The target was a bacterial polymerase nucleotidyl transferase domain-containing protein.

Target sequence: MDVRTVIDGMNRNLKLRFSDYRGVYFFGSRQRGDFQEDSDYDLVFVFDGKPDWRKEDQIRDIVYQHALEYDVIIDGKYYAQDEIEHYRTPFCEIVYKEGKFYGV

Starting antibody Fv, with each chain numbered sequentially: VH: EVQLVESGAEVVKPGASVKMSCKASGYTDTVERMHWIKQTPGQGLEWIGAISTDTDRTSYTQKFKVKATLTSDKSSSTAYMQLSSLTSEDSAVYFCARPDFLQPIGMNYWGQGTSVTVSS VL: DIVMTQSPASLTVSLGQRATISCRASKSVYRSGRSYLHWYQQRPGQPPKLLIYLASKLHSGVPARFNGSGSGTDFTLNIHPVEEEDAATYYCQHSYNRVYTFGSGTKLEIK

Co-folded model of the target and the binder:
Amino acid sequence: MDVRTVIDGMNRNLKLRFSDYRGVYFFGSRQRGDFQEDSDYDLVFVFDGKPDWRKEDQIRDIVYQHALEYDVIIDGKYYAQDEIEHYRTPFCEIVYKEGKFYGV
Amino acid sequence: EVQLVESGAEVVKPGASVKMSCKASGYTDTVERMHWIKQTPGQGLEWIGAISTDTDRTSYTQKFKVKATLTSDKSSSTAYMQLSSLTSEDSAVYFCARPDFLQPIGMNYWGQGTSVTVSS
Amino acid sequence: DIVMTQSPASLTVSLGQRATISCRASKSVYRSGRSYLHWYQQRPGQPPKLLIYLASKLHSGVPARFNGSGSGTDFTLNIHPVEEEDAATYYCQHSYNRVYTFGSGTKLEIK
């Protein structure tokens, strides 16, 4: 499955439901090309502010339904734009520096 | 809000095909699946399959891969299921169902059911 | 396909008492902190209605006397206190992958 096709549909759906959605970083083994057939898509979904638990549940539901539609497994994480750009954790730094960003 | 209206009852002969419809109203164009479920008298619910109204991608239970064909028409917000090579075992009520736009886990909206009777 | 086994097939419970319904999946339906197991209620002559999703979350408008629990492969629906309108057939269903399946159903009667 073309990764751009999966991401474009998901970006469209998330933008429709959340006006503060900014896009997604794609990283990990599938982005690098060293993945196994059943490897997850490692995605970091970016918002203006960090989603609270209720909003995160809604986002996870949408991402899950989209993953079923494209027959892929998505390992998704949810961050505020500030957290990624200011390297709040070592993980955020890796995502920002090594991930490929697909914006809305 | 969201309503699913299914086509009317069908009485058909063995060996024939039947095509039923499920028209949705009151929802926005999203990446949600329309599901189809069989219920025979005195027995439980059997999930048949689902179709994405956005991509037309389908999935089926193994039992129904040959029996059922799911299609959709986005312009009319209508999903279709065709059952082929009908036998008496296909006599049942058939439901369409889908998740909610804001909580797309589980099947929140159900049609009223289409009764199919296969008689010789 | 994942097989969902429900027990009992039927039960009769007095008003105000507890009804307990079990569901077991042939494979784990757990992924990333969530069990993709849902419960439905079907009253005679009506389509099914979603009660509980993701094992334990109440669908909007469902009374708190309905309680779902379990994880992975073994799940339970409890109804306490049982009320007259709870007479129905209850189904578990998984959405772990693209191919869903329902349990065989449990008919609850009130005496």

All structures and binding effects described here were predicted by a model, and none should be taken as an experimental result.

## Design 1: light 54 and 98

With light L54H + R98K, predicted affinity rose sharply over the starting antibody. In CDR-L2, light Leu54 had only grazed target Asp61, whereas histidine hydrogen-bonded to it. In CDR-L3, light Arg98 had bonded to the backbone of target Leu68 and Glu69 and rested against Asp71; lysine instead formed a salt bridge with that aspartate. Both swaps gave a target carboxylate a polar partner, so either could have helped. This design became the incumbent, the best so far and the base for further swaps.

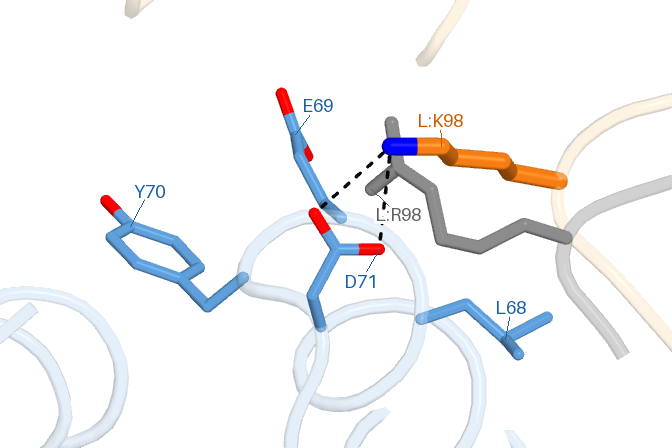
Light R98K, with the old side chain in gray, the new one in orange, and target Leu68, Glu69, Tyr70 and Asp71 in blue. These views use one predicted model apiece and draw its polar contacts as dashes; a bond that most other predictions lack is treated as absent in the text.

## Design 2: heavy 33, light 57

Heavy R33T + light K57W was predicted to bind far worse than the incumbent. Heavy Arg33 had skimmed target Gln65, and threonine settled against Glu69. Light Lys57 had formed a salt bridge with target Asp57, while tryptophan found no lasting partner. The pose shifted, and the bridge from heavy Glu32 to target Arg17 broke. Removing positive charges near an acidic surface was a plausible cause.

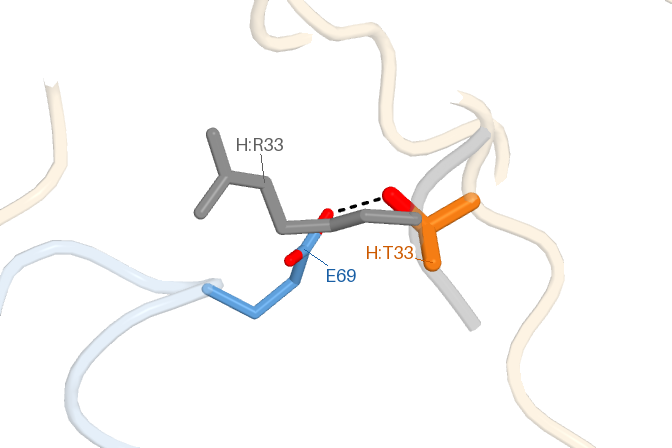
Heavy R33T beside target Glu69, with the old binder laid onto the new pose.

## Design 3: heavy 57 and 104

By the model, heavy R57Y + P104K was far less likely to bind. Heavy Arg57 had lain against target Glu69 and Tyr70, and heavy Pro104 against target Asp61, Ile62 and Gln65. The variant could not be placed reliably, so its contacts offered no explanation, although losing proline might have loosened CDR-H3.

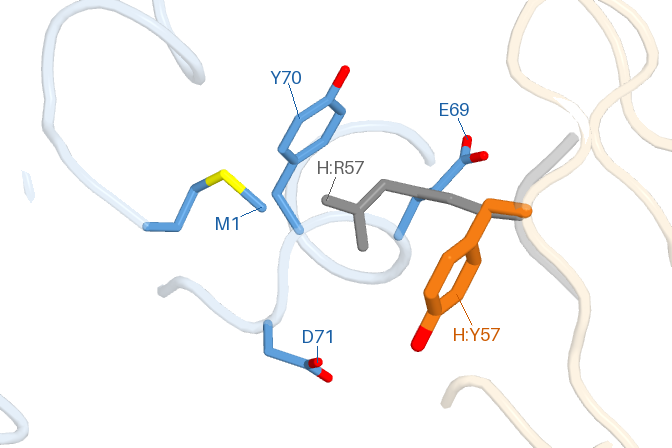
Heavy R57Y near target Glu69, Tyr70 and Asp71, with the variant laid onto the earlier design's pose.

## Design 4: heavy 31, 101 and 103, light 54

Computed binding went down steeply with heavy V31I + F101Y + Q103I + light H54L. Heavy Ile31 reached target Asn13 better than valine had, but heavy Tyr101 kept only the packing against target Arg17, losing phenylalanine's backbone bond there and its contact with Leu16. Heavy Gln103 and light His54 had both hydrogen-bonded to target Asp61, which their aliphatic replacements could not do. Depriving that carboxylate of partners probably contributed.

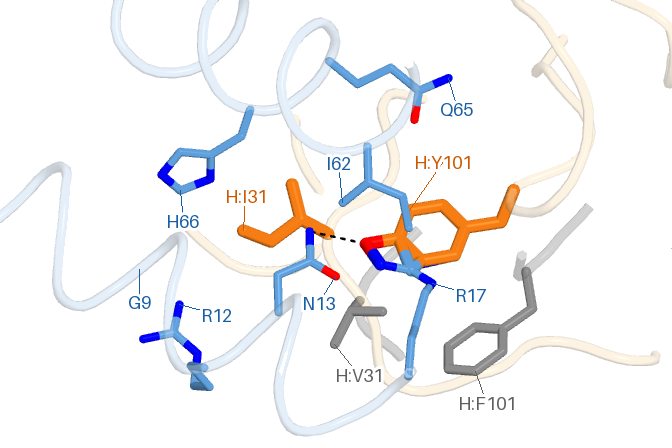
Heavy V31I + F101Y among target residues including Asn13, Arg17 and Gln65.

## Design 5: heavy 31, 52, 102 and 103

Heavy V31D + S52N + L102Y + Q103H was predicted to bind better and became the incumbent. Where valine had made only glancing contact, heavy Asp31 formed a salt bridge with target Arg17. Heavy Asn52 kept serine's hydrogen bond to target Glu69 and added packing. Heavy Tyr102 covered target Arg17 and Phe18, as leucine had, and its larger side chain also reached Gln58. Heavy His103 preserved glutamine's bond to target Asp61. Charge pairing and broader coverage both made sense, but no swap could be credited alone.

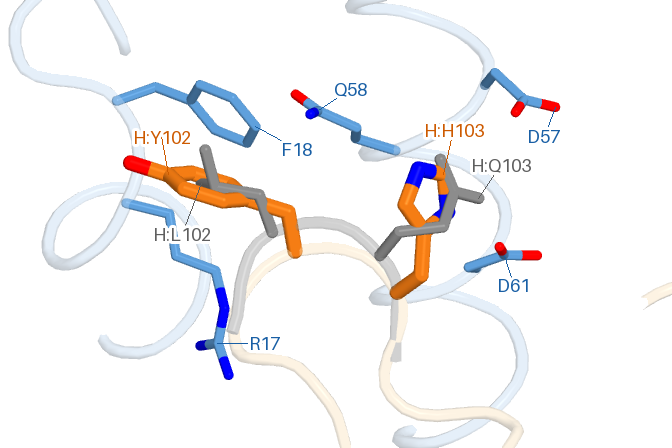
Heavy L102Y + Q103H with target Arg17, Phe18, Asp57, Gln58 and Asp61.

## Design 6: heavy 102, light 54

Heavy Y102I + light H54L was expected to reduce affinity greatly. Heavy Ile102 touched the same target residues as tyrosine: Arg17, Phe18 and Gln58. Light Leu54, however, gave up histidine's hydrogen bond and packing with target Asp61. That loss was the more visible explanation, though the missing aromatic ring could also have mattered.

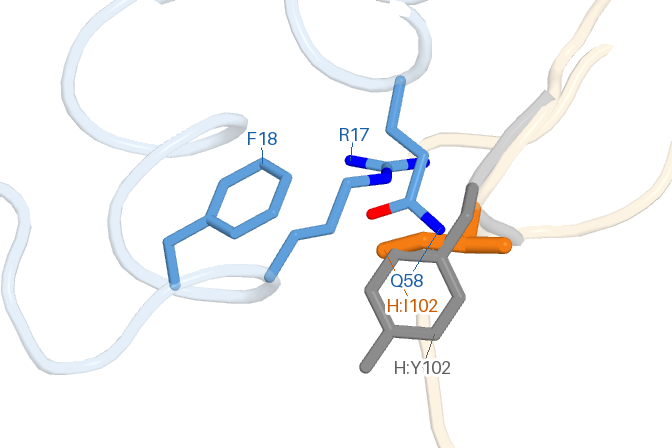
Heavy Y102I beside target Arg17, Phe18 and Gln58.

## Design 7: heavy 101, light 36

Predicted affinity held about level with heavy F101D + light Y36W, so the incumbent stayed. Heavy Asp101 lost phenylalanine's packing against target Leu16 and Arg17 but retained the backbone hydrogen bond to Arg17. Light Trp36 kept tyrosine's contact with target Tyr64 and extended to Asp61. Either the phenyl ring was dispensable or the swaps offset each other.

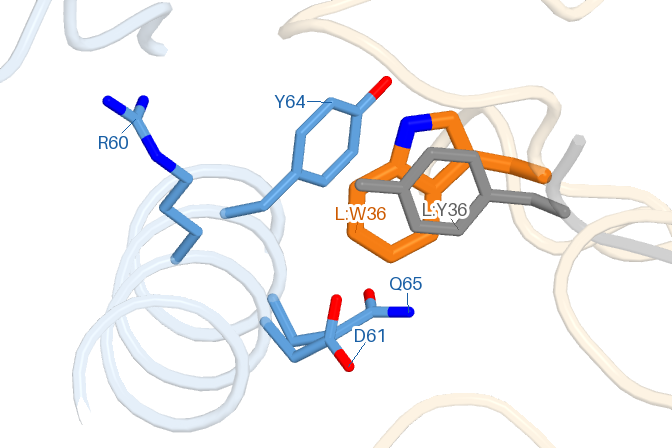
Light Y36W with target Arg60, Asp61, Tyr64 and Gln65.

## Design 8: heavy 31, 33 and 101, light 100

Heavy D31S + R33M + F101W + light Y100F left computed binding essentially unchanged and was not kept. Heavy Ser31 lost the salt bridge to target Arg17, while heavy Met33 and light Phe100 gave up packing and a hydrogen bond, respectively, with target Gln65. Heavy Trp101 reproduced phenylalanine's contacts, and heavy Pro104 gained contact with target Gln65. The contacts did not clearly explain why the losses cost so little.

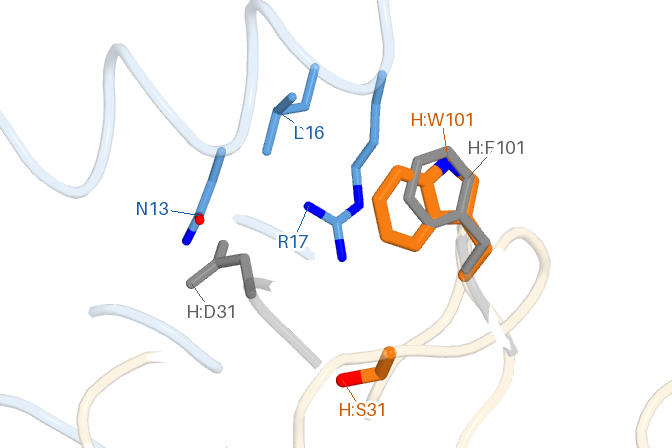
Heavy F101W + D31S near target Asn13, Leu16 and Arg17.

## Design 9: heavy 103 and 104

With heavy H103Y + P104V, predicted affinity fell a long way. Heavy His103 had touched target Asp57 and Gln58 and bonded to Asp61; tyrosine retained only Gln58. Heavy Val104 kept proline's contact with target Ile62 but not Asp61. CDR-H3 thus loosened its hold on the acidic helix, perhaps because the bulkier ring fitted poorly or the loop needed proline's rigidity.

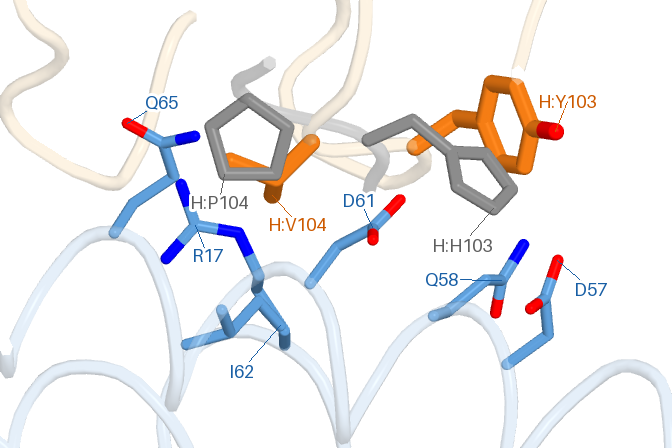
Heavy H103Y + P104V with target Asp57, Gln58, Asp61 and Ile62.

## Design 10: heavy 105, light 54

Computed binding went up with heavy I105L + light H54R, making this the incumbent. Heavy Leu105 kept isoleucine's contact with target Asp61 and added Gln65. Light Arg54 replaced histidine's hydrogen bond with salt bridges to target Asp57 and Asp61, a natural role for a long cation facing acids a helical turn apart. Light Tyr53 gained a bond to target Asp61 as heavy His103 lost its own, and heavy Tyr102 bonded to the backbone of target Arg17. The benefit could have come from either swap.

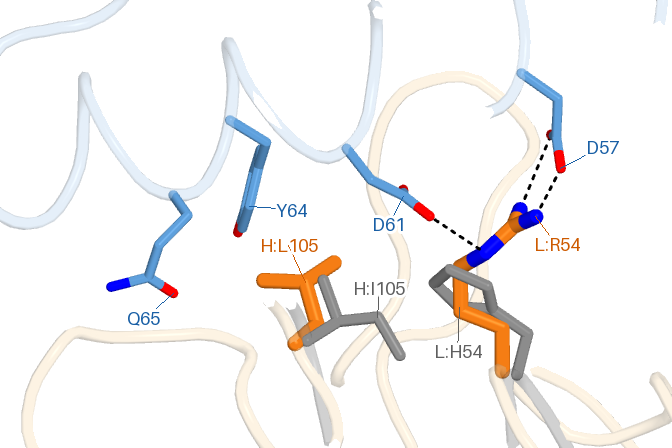
Heavy I105L + light H54R beside target Asp57, Asp61, Tyr64 and Gln65.

## Design 11: heavy 52, light 31, 54 and 95

Heavy N52S + light R31M + R54Y + S95G was much less likely to bind, according to the model. Light Tyr54 hydrogen-bonded to target Asp61 but could not replace arginine's salt bridges. Heavy Ser52 kept the bond to target Glu69 without asparagine's packing, and heavy Arg33 lost its bridge to that glutamate. Light Met31 leaned more closely on target Tyr64, while light position 95 remained marginal. Weaker charge pairing seemed the likeliest cause.

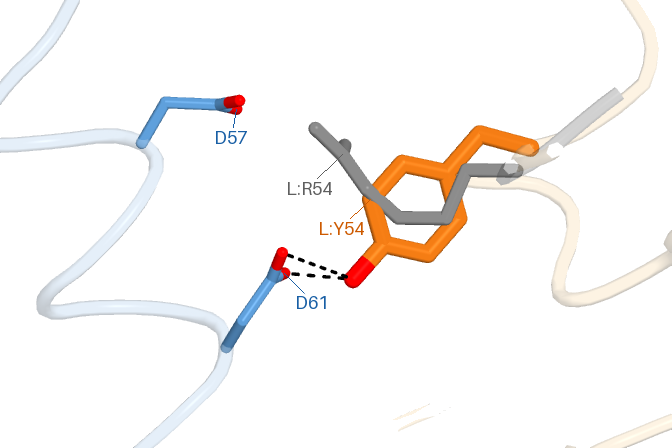
Light R54Y facing target Asp57 and Asp61.

## Design 12: heavy 105, light 96

Heavy L105S + light Y96R was predicted to bind worse. Small, polar heavy Ser105 scarcely reached target Asp61, where leucine had covered both Asp61 and Gln65. Light Arg96 kept tyrosine's backbone bond to target Tyr64. Lost packing may have been responsible, along with heavy Tyr102 losing its bond to target Arg17 and its contact with Phe18.

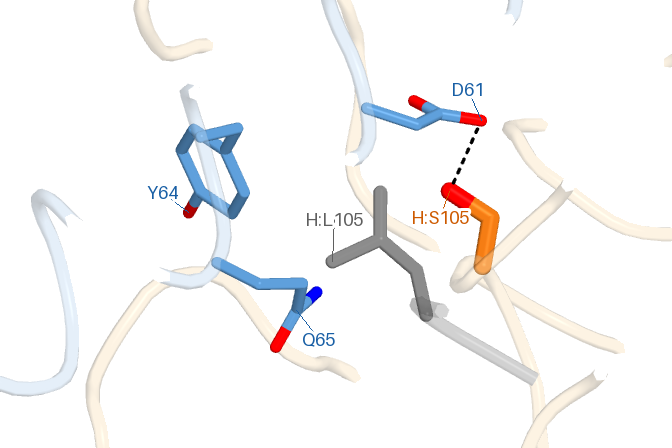
Heavy L105S near target Asp61, Tyr64 and Gln65.

## Design 13: heavy 55, light 96

Predicted affinity fell with heavy T55I + light Y96R. In CDR-H2, heavy Thr55 had hydrogen-bonded to target Glu69; isoleucine, lacking a hydroxyl, simply lay against Glu69 and Tyr70. Heavy Arg57 lost its packing there and bridged to target Asp71. Light Arg96 again kept the backbone bond, but as a swap shared with the previous design, it could not be excluded as a cause.

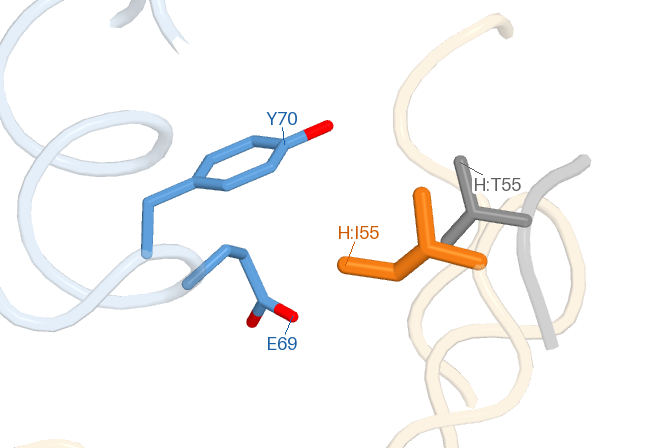
Heavy T55I beside target Glu69 and Tyr70.

## Design 14: light 54 and 97

Light R54L + N97T was expected to reduce affinity. Light Leu54 abandoned the salt bridges to target Asp57 and Asp61, whereas light position 97 only brushed target Leu68 with either side chain. Heavy His103 recovered its bond to target Asp61, apparently without making up the difference. The contacts pointed to the missing arginine.

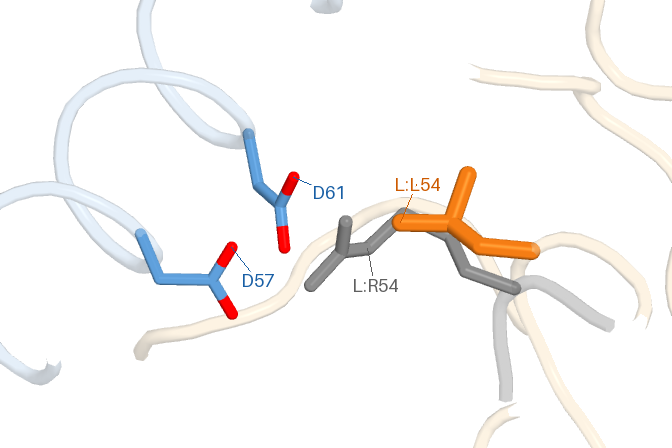
Light R54L with target Asp57 and Asp61.

## Design 15: heavy 105, light 96

With heavy L105Y + light Y96W, computed binding went down. Heavy Tyr105 stayed on target Asp61 but exchanged leucine's contact with Gln65 for Gln58. Light Trp96 preserved the backbone bond to target Tyr64. Heavy Arg33 lost its packing on target Gln65 and its bridge to Glu69, suggesting that the larger rings disturbed the surrounding fit.

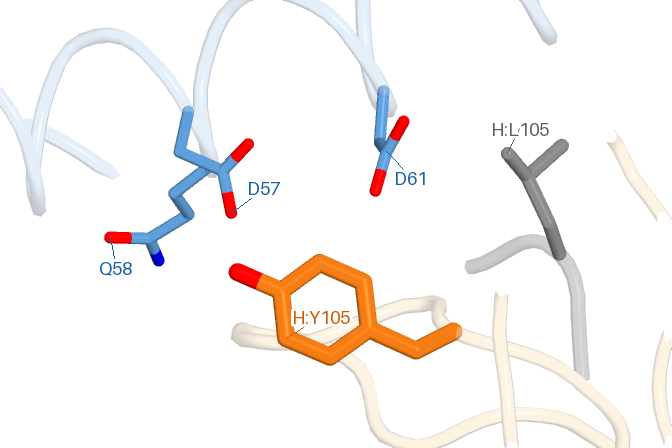
Heavy L105Y near target Asp57, Gln58 and Asp61, with the old binder laid onto the new pose.

## What the predictions favored

Design 10 was the best overall, with a confidently modelled interface and far better predicted binding than the start. It carried heavy V31D + S52N + L102Y + Q103H + I105L and light L54R + R98K.

Final sequence: VH: EVQLVESGAEVVKPGASVKMSCKASGYTDTDERMHWIKQTPGQGLEWIGAINTDTDRTSYTQKFKVKATLTSDKSSSTAYMQLSSLTSEDSAVYFCARPDFYHPLGMNYWGQGTSVTVSS VL: DIVMTQSPASLTVSLGQRATISCRASKSVYRSGRSYLHWYQQRPGQPPKLLIYRASKLHSGVPARFNGSGSGTDFTLNIHPVEEEDAATYYCQHSYNKVYTFGSGTKLEIK

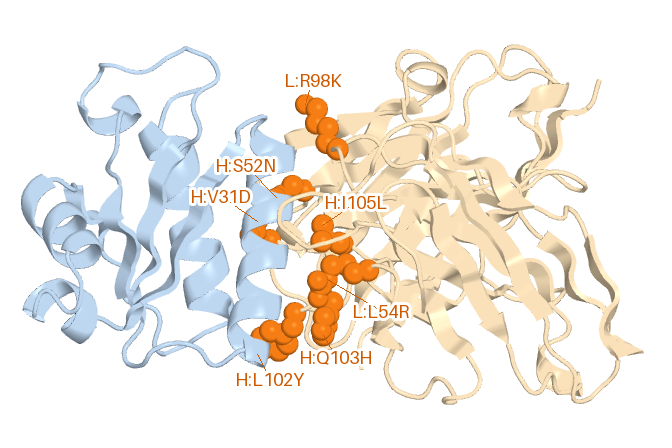
The final complex, with the target in pale blue, the binder in pale orange and side chains that differ from the start as orange spheres.

Above all, the predictions favored positive charges and hydrogen-bond donors facing the target's acids. Target Asp57 and Asp61 were met by light Arg34 and Arg54, with light Tyr53 also bonding to Asp61. Target Glu69 was surrounded by heavy Arg33, Asn52, Thr55 and Arg57, and target Asp71 paired with light Lys98. Conversely, target Arg12 and Arg17 took acidic partners, heavy Asp54 and Glu32.

For packing, the favored arrangement placed aromatic heavy Tyr102 over target Arg17 and Phe18, rigid heavy Pro104 and medium-sized aliphatic heavy Leu105 along target Asp61 and Gln65, and an aromatic ring at light 36 against target Tyr64. Heavy 101 appeared more tolerant when its backbone bond survived.

The predictions disfavored designs that put leucine or tyrosine at light 54, replaced heavy Pro104, put serine or tyrosine at heavy 105, or traded polar partners of the target's acids for hydrophobic side chains. Because swaps always came in groups, each of these preferences remained an inference.